# Mutating a nanobody against a TonB family protein

The binder covered a patch on a TonB family protein from Morganellaceae, where a helix rich in charged residues lay beside short strands and loops with exposed backbone. All structures and binding effects described here were computed, and none was measured.

Target sequence: MKAEEQESEKSRSSAAPTTSSAKANNVTARTAASYESNSDAIADAKAVWQAEVTGHLNRYKKYPDDAQRRKRTGRPMVKFTVNQLGAVLDSELTRRSGTNSLDREARMVLERSQPLPKPPDVILTHGRITVELPIDFYLSQ

Starting nanobody: QVQLVESGGALVQPGGSLRLSCAASGFTLRSENVRWYRQAPGKEREWVAGMYSATGFISYEDSVKGRFTISRDDARNTVYLQMNSLKPEDTAVYYCNVFLLDPYWGQGTQVTVSS

The predicted pose of the binder on its target:
């Protein structure tokens, strides 16, 4: 295992969450012990896992040649169900991008990149979780 | 060319058993994820079971767990769904599905569970 690939894979798969628009956690002044802290922890675990999935899918997605030649971009949405081992049990395209090849890749990347990062047990319901995520297709200048 | 053909659907009494087949041609089924779906009249198609080669996992929808068993015969390039203890709510057209470069579906096979 090469050190650069290992470091790059670790760094990219977990360090670049698309959910990082939030500020640093500056204020923790609430003193009330509350049941909200358990559901906050579950929501945080879900967000972290979704960021890992997004990074994983970004590593495996392939820009379709025809879309790249025609400079087509888009953000199709996929809804999919994942089990505790990272298998994609079912998937559905829930928003089209306007370009058939981008929509096709959005579904194919889910299939091709299995297993996905394993969801933590705390976010599973009956051993599964269903999420809806965009697959972003951007072109750099 | 890629093709999936389902067969084995029939009319059966509650409590009965059926074995569905999904025969594949144009590709080797062993290395692919294969899913069974069903669609009852007036309802959306729903996932029933899957054999996921990438993870080595087999999974079932909760309502069929313990009653349905998915299996594969590599020599015949065929996936099976053994359905036991059938109930009227299992009545549907059953489809198999594989993702290669594009999703492929068979034509479906009708299962009817009625007295």
């Amino acid at each position: 295992m090469k050190a650069e690939e290992q470091e790059s894979e670790k760094s990219r798969s977990s360090a670049a969450p698309t959910t990082s628009s939030a500020k640093a956690n500056n204020v923790t002044a609430r003193t009330a012990a509350s049941y909200e802290s358990n559901s906050d922890a579950i929501a945080d675990a879900k967000a972290v896992w979704q960021a890992e999935v997004t990074g994983h899918l970004n590593r495996y997605k392939k820009y379709p040649d025809d879309a790249q030649r025609r400079k087509r971009t888009g953000r199709p949405m996929v809804k999919f169900t994942v089990n505790q081992l990272g298998a994609v049990l079912d998937s559905e395209l829930t928003r089209r991008s306007g370009t058939n090849s981008l929509d096709r890749e959005a579904r194919m990347v889910l299939e091709r990149s299995q297993p996905l990062p394993k969801p933590p047990d705390v976010i599973l319901t009956h051993g599964r979780i269903t999420v809806e995520l965009p697959i972003d297709f951007y072109l750099s200048q | 060319q890629v093709q999936l053909v389902e067969s084995g659907g029939a009319l059966v009494q509650p409590g009965g058993s059926l074995r569905l087949s999904c025969a594949a041609s144009g590709f080797t089924l062993r290395s692919e994820n294969v899913r069974w779906y069903r669609q009852a009249p007036g309802k959306e198609r729903e996932w029933v079971a899957g054999m996921y080669s990438a993870t080595g996992f087999i999974s079932y929808e909760d309502s069929v767990k313990g009653r349905f068993t998915i299996s594969r015969d590599d020599a015949r390039n065929t996936v099976y769904l053994q359905m036991n203890s059938l109930k009227p709510e299992d009545t549907a057209v059953y489809y198999c599905n594989v993702f290669l470069l594009d999703p492929y579906w068979g034509q479906g096979t009708q299962v009817t569970v009625s007295s």

Numbering runs sequentially along each chain, without an antibody scheme. Initially, the binder's CDR1 loop reached target E111, V88 and L89, CDR2 lay mainly over the loops around A87, and CDR3 met the helix. Each step mutated the baseline, the best design so far.

## Step 1: T55Q, I58T, L101E

In the binder's CDR2, T55 rested on target A87 and P115, while I58 had no lasting contact. L101 in CDR3 grazed target R104 and M108.

The trio gave a predicted gain and became the baseline. Q55 hydrogen-bonded to the target's E111 backbone and packed against Q114, E101 lay against R104, and T58 stayed free. Binder Y52 gained contacts with target V88 and Q114 as bonds around L89 and D90 rearranged. Glutamine's reach and glutamate's opposite charge to R104 may have helped, but neither was tested alone.

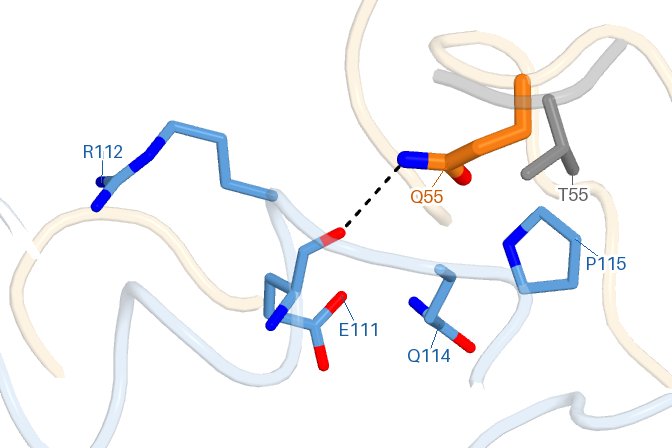
T55Q near target E111 and Q114, with the old binder overlaid on the new pose (old side chain gray, new orange, target blue). Here and below, any dashes link polar atoms that lie close in one sampled model; the discussion ignores those that don't recur across predictions.

## Step 2: S59M, F99W, E101F

Binder S59 now hydrogen-bonded to target N83. On the helix, binder F99 packed against R107, M108 and E111, and E101 against R104.

The result was a large predicted loss. M59 traded its bond for packing on target L85, A87 and P115, W99 exchanged M108 for S91, and F101 kept R104 while its backbone bonded to R107. Binder Y52 lost A87 and V88, suggesting that the added bulk disturbed the fit.

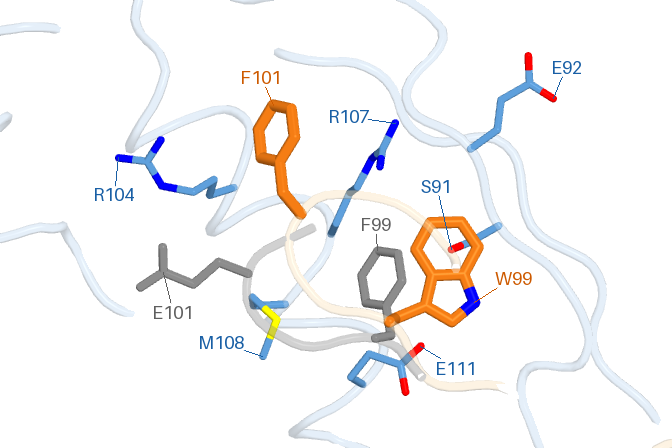
F99W and E101F beside target R104, R107, M108 and E111.

## Step 3: Y52F, L100N, E101D

Binder Y52 lay on target A87 and Q114 and bonded to the V88 backbone. L100 brushed target M108, and E101 leaned on R104.

By the score, this variant was far inferior. F52 kept the packing but, lacking a hydroxyl, lost the bond. N100 had no stable partner, and the shorter D101 only skimmed R104 and M108. Any of these could have contributed.

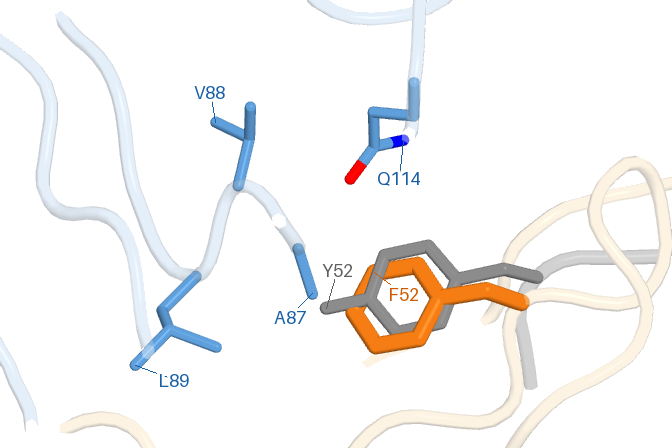
Y52F beside target A87, V88 and Q114.

## Step 4: F57Y

The ring of binder F57, in CDR2, rested on target A87.

Adding one hydroxyl caused a large predicted loss. Y57 bonded to target N83 and packed on L85, while binder Y52 lost A87 and V88. The new bond apparently did not compensate for unsettling that neighbor.

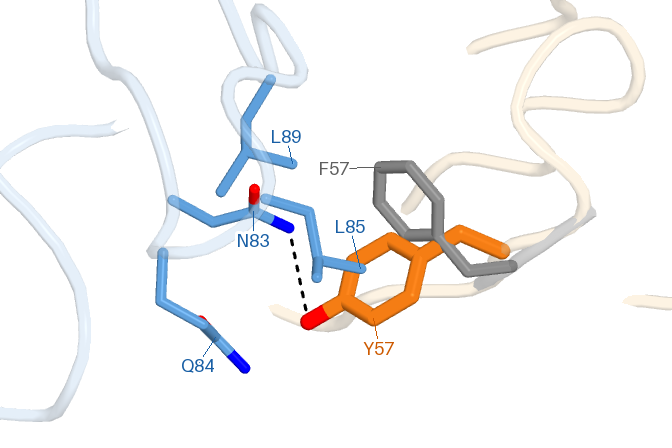
F57Y near target N83 and L85, with the old binder overlaid on the new pose.

## Step 5: R35Y, Y52H, L100V, E101R

Binder R35, in CDR1, formed a salt bridge with target E111 and bonded to the V88 backbone. Y52 also held V88, L100 grazed M108, and E101 met R104.

This set proved far inferior by the score, and no reliable pose emerged. Tyrosine could not replace the salt bridge, and R101 would probably repel target R104.

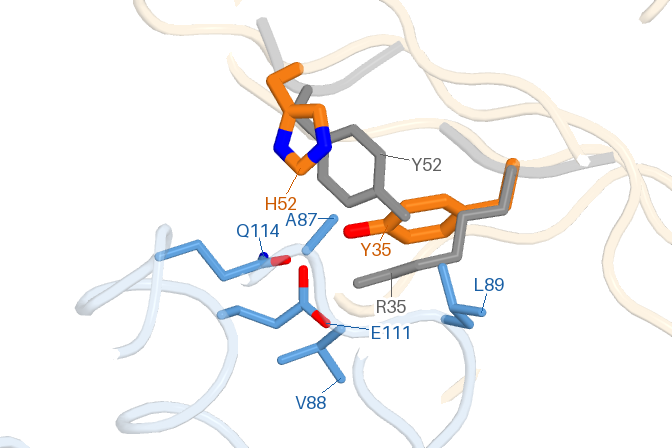
Y52H and R35Y overlaid on the earlier pose, near target V88 and E111.

## Step 6: F99H

Binder F99 lay across target R107, M108 and E111.

A large predicted loss followed, with the binder's placement uncertain. Phenylalanine probably suited the methionine and the nonpolar stems of the charged residues better than a smaller, polar ring.

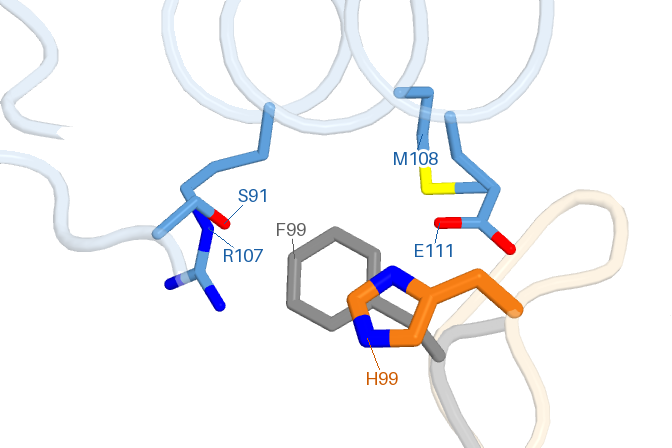
F99H beside target R107, M108 and E111.

## Step 7: R35F, Q55A, L100Y

Binder R35 linked target V88 and E111, Q55 held the E111 backbone and Q114, and L100 lightly touched M108.

The variant was far inferior by the score and could not be placed with confidence. Neither F35 nor A55 had a hydrogen-bonding side chain, which likely cost two links to target E111.

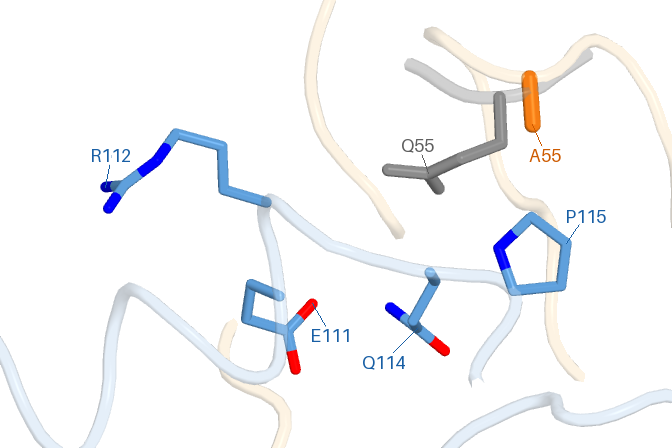
Q55A overlaid on the earlier pose, near target E111 and Q114.

## Step 8: N33L, R35Y, L100F, P103G

Binder N33 and R35 both engaged target E111. In CDR3, L100 skimmed target M108 and P103 rested on R107.

Together these brought a large predicted loss and no dependable pose. Target E111 would have lost two polar partners, and glycine may have loosened CDR3.

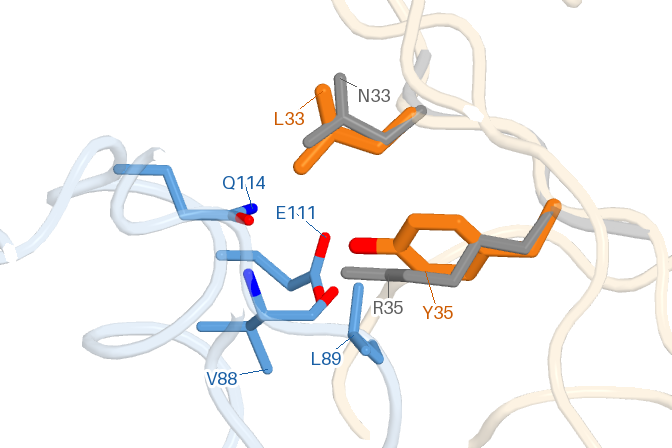
R35Y and N33L overlaid on the earlier pose, near target V88 and E111.

## Step 9: R35Y, Y52V, F99R, E101R

Binder R35 and Y52 shared the target's V88 backbone, while F99 and E101 lay on the helix.

The predicted loss was again large, and the pose was unresolved. Besides removing both partners of V88, the mutations plausibly set positive charges against target R104 and R107.

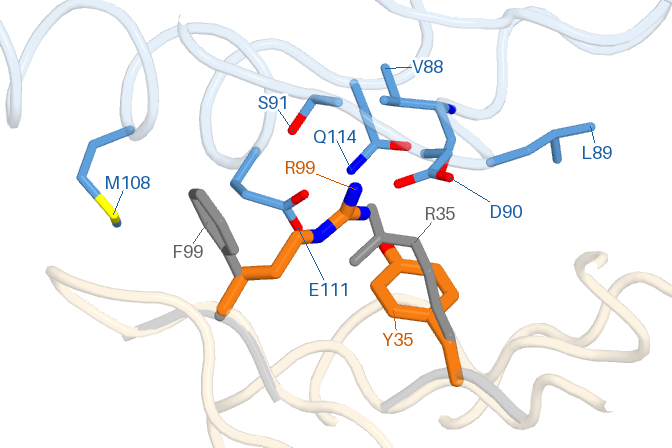
F99R and R35Y overlaid on the earlier pose, near target V88, M108 and E111.

## Step 10: Y52T, F57L, S59G

Binder Y52 and F57 covered target A87, and S59 bonded to N83.

By the score, the design fell far below the baseline, without a trustworthy pose. Three smaller side chains probably left CDR2 too little to grip with.

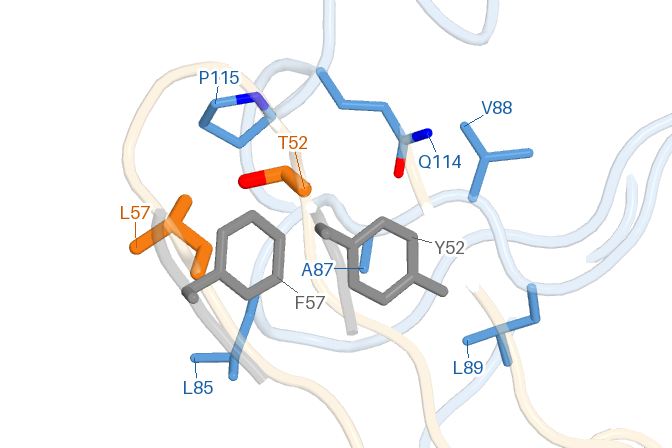
Y52T and F57L near target L85, A87 and V88.

## Step 11: R35Y, F57Y, F99E

Binder R35 paired with target E111, F57 covered A87, and F99 sat on the helix.

The combination produced a large predicted loss and no settled placement. F57Y had already fared badly alone, and E99 may have repelled target E111 just as its salt bridge disappeared.

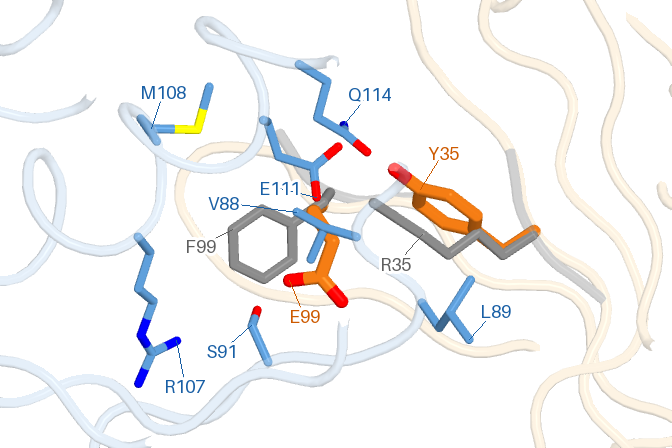
F99E and R35Y overlaid on the earlier pose, near target R107 and E111.

## Step 12: P103S

Binder P103 packed against target R107.

Serine was superior by the score and entered the baseline. S103 hydrogen-bonded to R107, which proline's side chain could not do. That bond, or a freer backbone, may explain the predicted gain.

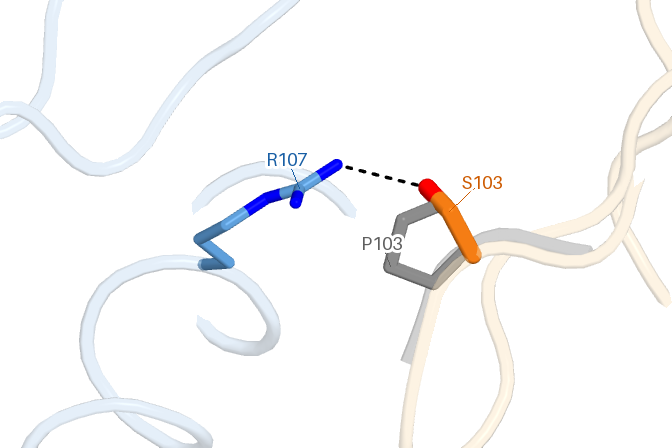
P103S beside target R107.

## Step 13: S53V

Binder S53, in CDR2, had no lasting target contact.

Valine gave a predicted loss. It made no steady contact either, but the pose shifted and binder Y52 lost target V88 and Q114. The branched side chain may have altered the loop's shape.

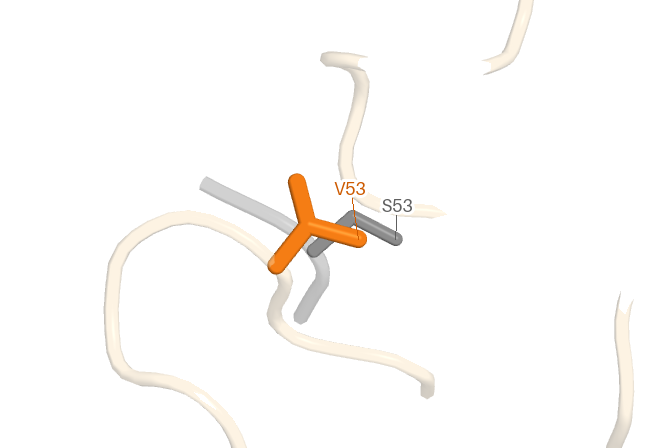
S53V, with the old binder overlaid on the new pose and no target residue close enough to draw.

## Step 14: N33H, Y52K, Q55L, F99E

Binder N33, Q55 and F99 all touched target E111, while Y52 held A87, V88 and Q114.

This variant was far inferior by the score, with no credible pose. Changing so many partners of E111 at once likely dismantled the center of the interface.

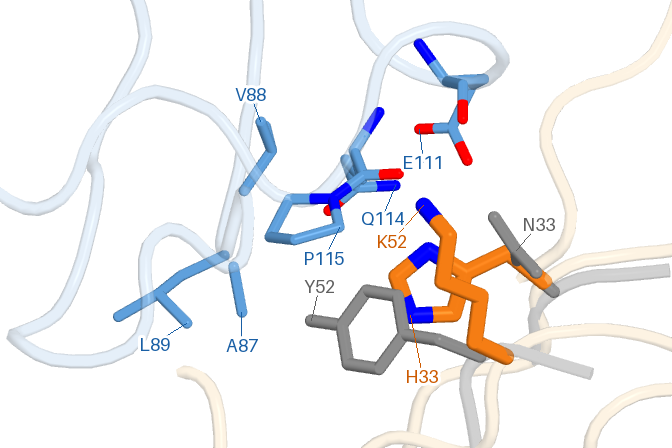
Y52K and N33H overlaid on the earlier pose, near target V88, E111 and Q114.

## Step 15: F57S

Binder F57 still rested on target A87.

Shrinking it led to a large predicted loss and an uncertain pose. Together with F57Y, this suggested that the site favored a bulky, wholly nonpolar ring.

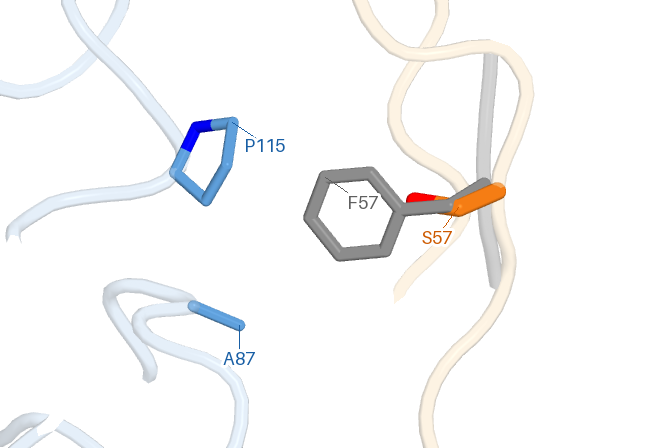
F57S overlaid on the earlier pose, near target A87 and P115.

## Step 16: T28A, L29V, E32Y, L100T

Binder T28, L29 and E32, in CDR1, had no stable target partners, and L100 just reached target M108.

These mutations yielded a predicted gain and were carried forward. Their own contacts were unchanged and did not explain it. Elsewhere, binder N33 gained a bond to the target's E111 backbone and Q55 to the R112 backbone, while S103 lost its bond to R107. The loops may have settled differently.

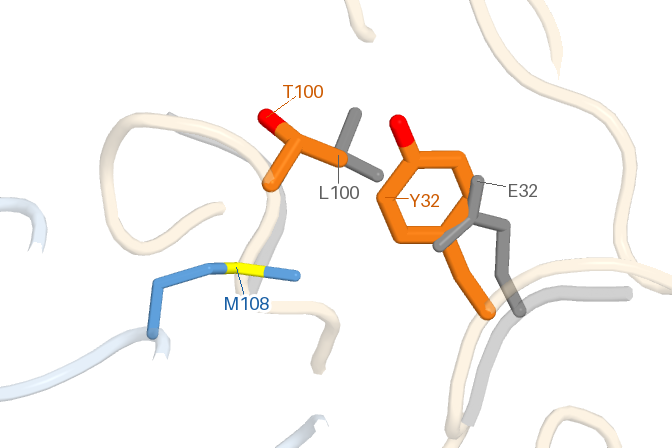
L100T and E32Y, with target M108.

## Step 17: N33H, S59M, E101D

Binder N33 now bonded to both the backbone and side chain of target E111. S59 held N83, and E101 met R104.

A large predicted loss resulted, and the pose was unreliable. Histidine may have fitted poorly against E111, and M59 probably gave up the N83 bond, as in step 2.

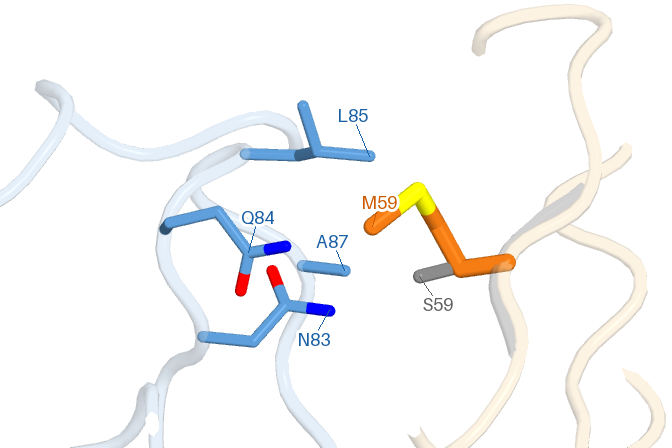
S59M overlaid on the earlier pose, near target N83, L85 and A87.

## Step 18: R35V, S59A, F99H

Binder R35 held target V88 and E111, S59 bonded to N83, and F99 covered the helix.

The design was far inferior by the score and had no convincing placement. F99H had been costly alone, and the other mutations presumably removed polar links as well.

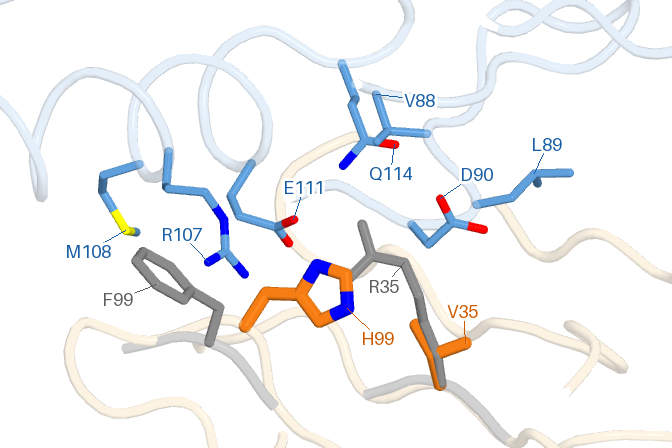
F99H and R35V overlaid on the earlier pose, near target V88, M108 and E111.

## The final design

The best design came from step 16 and carried T28A, L29V, E32Y, T55Q, I58T, L100T, L101E and P103S. It was far superior to the start by the score, with a confidently predicted interface.

Final sequence: QVQLVESGGALVQPGGSLRLSCAASGFAVRSYNVRWYRQAPGKEREWVAGMYSAQGFTSYEDSVKGRFTISRDDARNTVYLQMNSLKPEDTAVYYCNVFTEDSYWGQGTQVTVSS

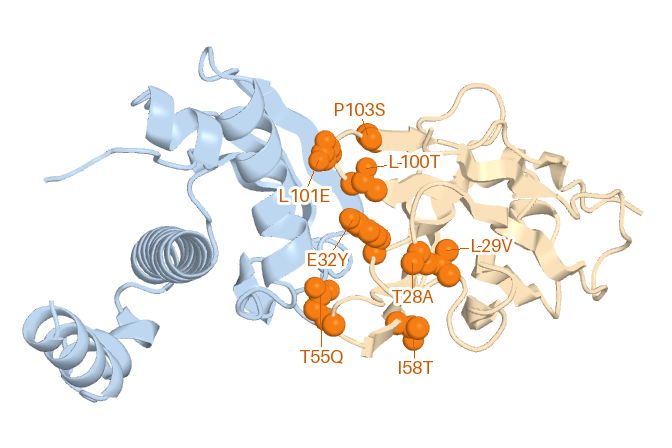
The final complex, with the target pale blue, the binder pale orange and side chains differing from the start as orange spheres.

## What this target wants from a binder

The predictions favored polar partners around target E111: binder R35 for a salt bridge, N33 for hydrogen bonds, and Q55 to reach the helix backbone. Binder R35 and Y52 bonded to the target's V88 backbone, framework Y37 and W47 held L89, and S59 met N83. Support for positions 33, 35, 52, 55 and 59 came only from combined mutations.

The clearest predicted preferences were for phenylalanine at binder 57, over target A87, and at 99, on the helix. Near target R104 and R107, the predictions favored binder E101 and S103, although the serine's bond did not persist.

They argued against polar replacements for either phenylalanine, removing R35 or the Y52 hydroxyl, and, less directly, placing arginine near the helix's own arginines. Even residues without target contacts called for care, as S53V showed.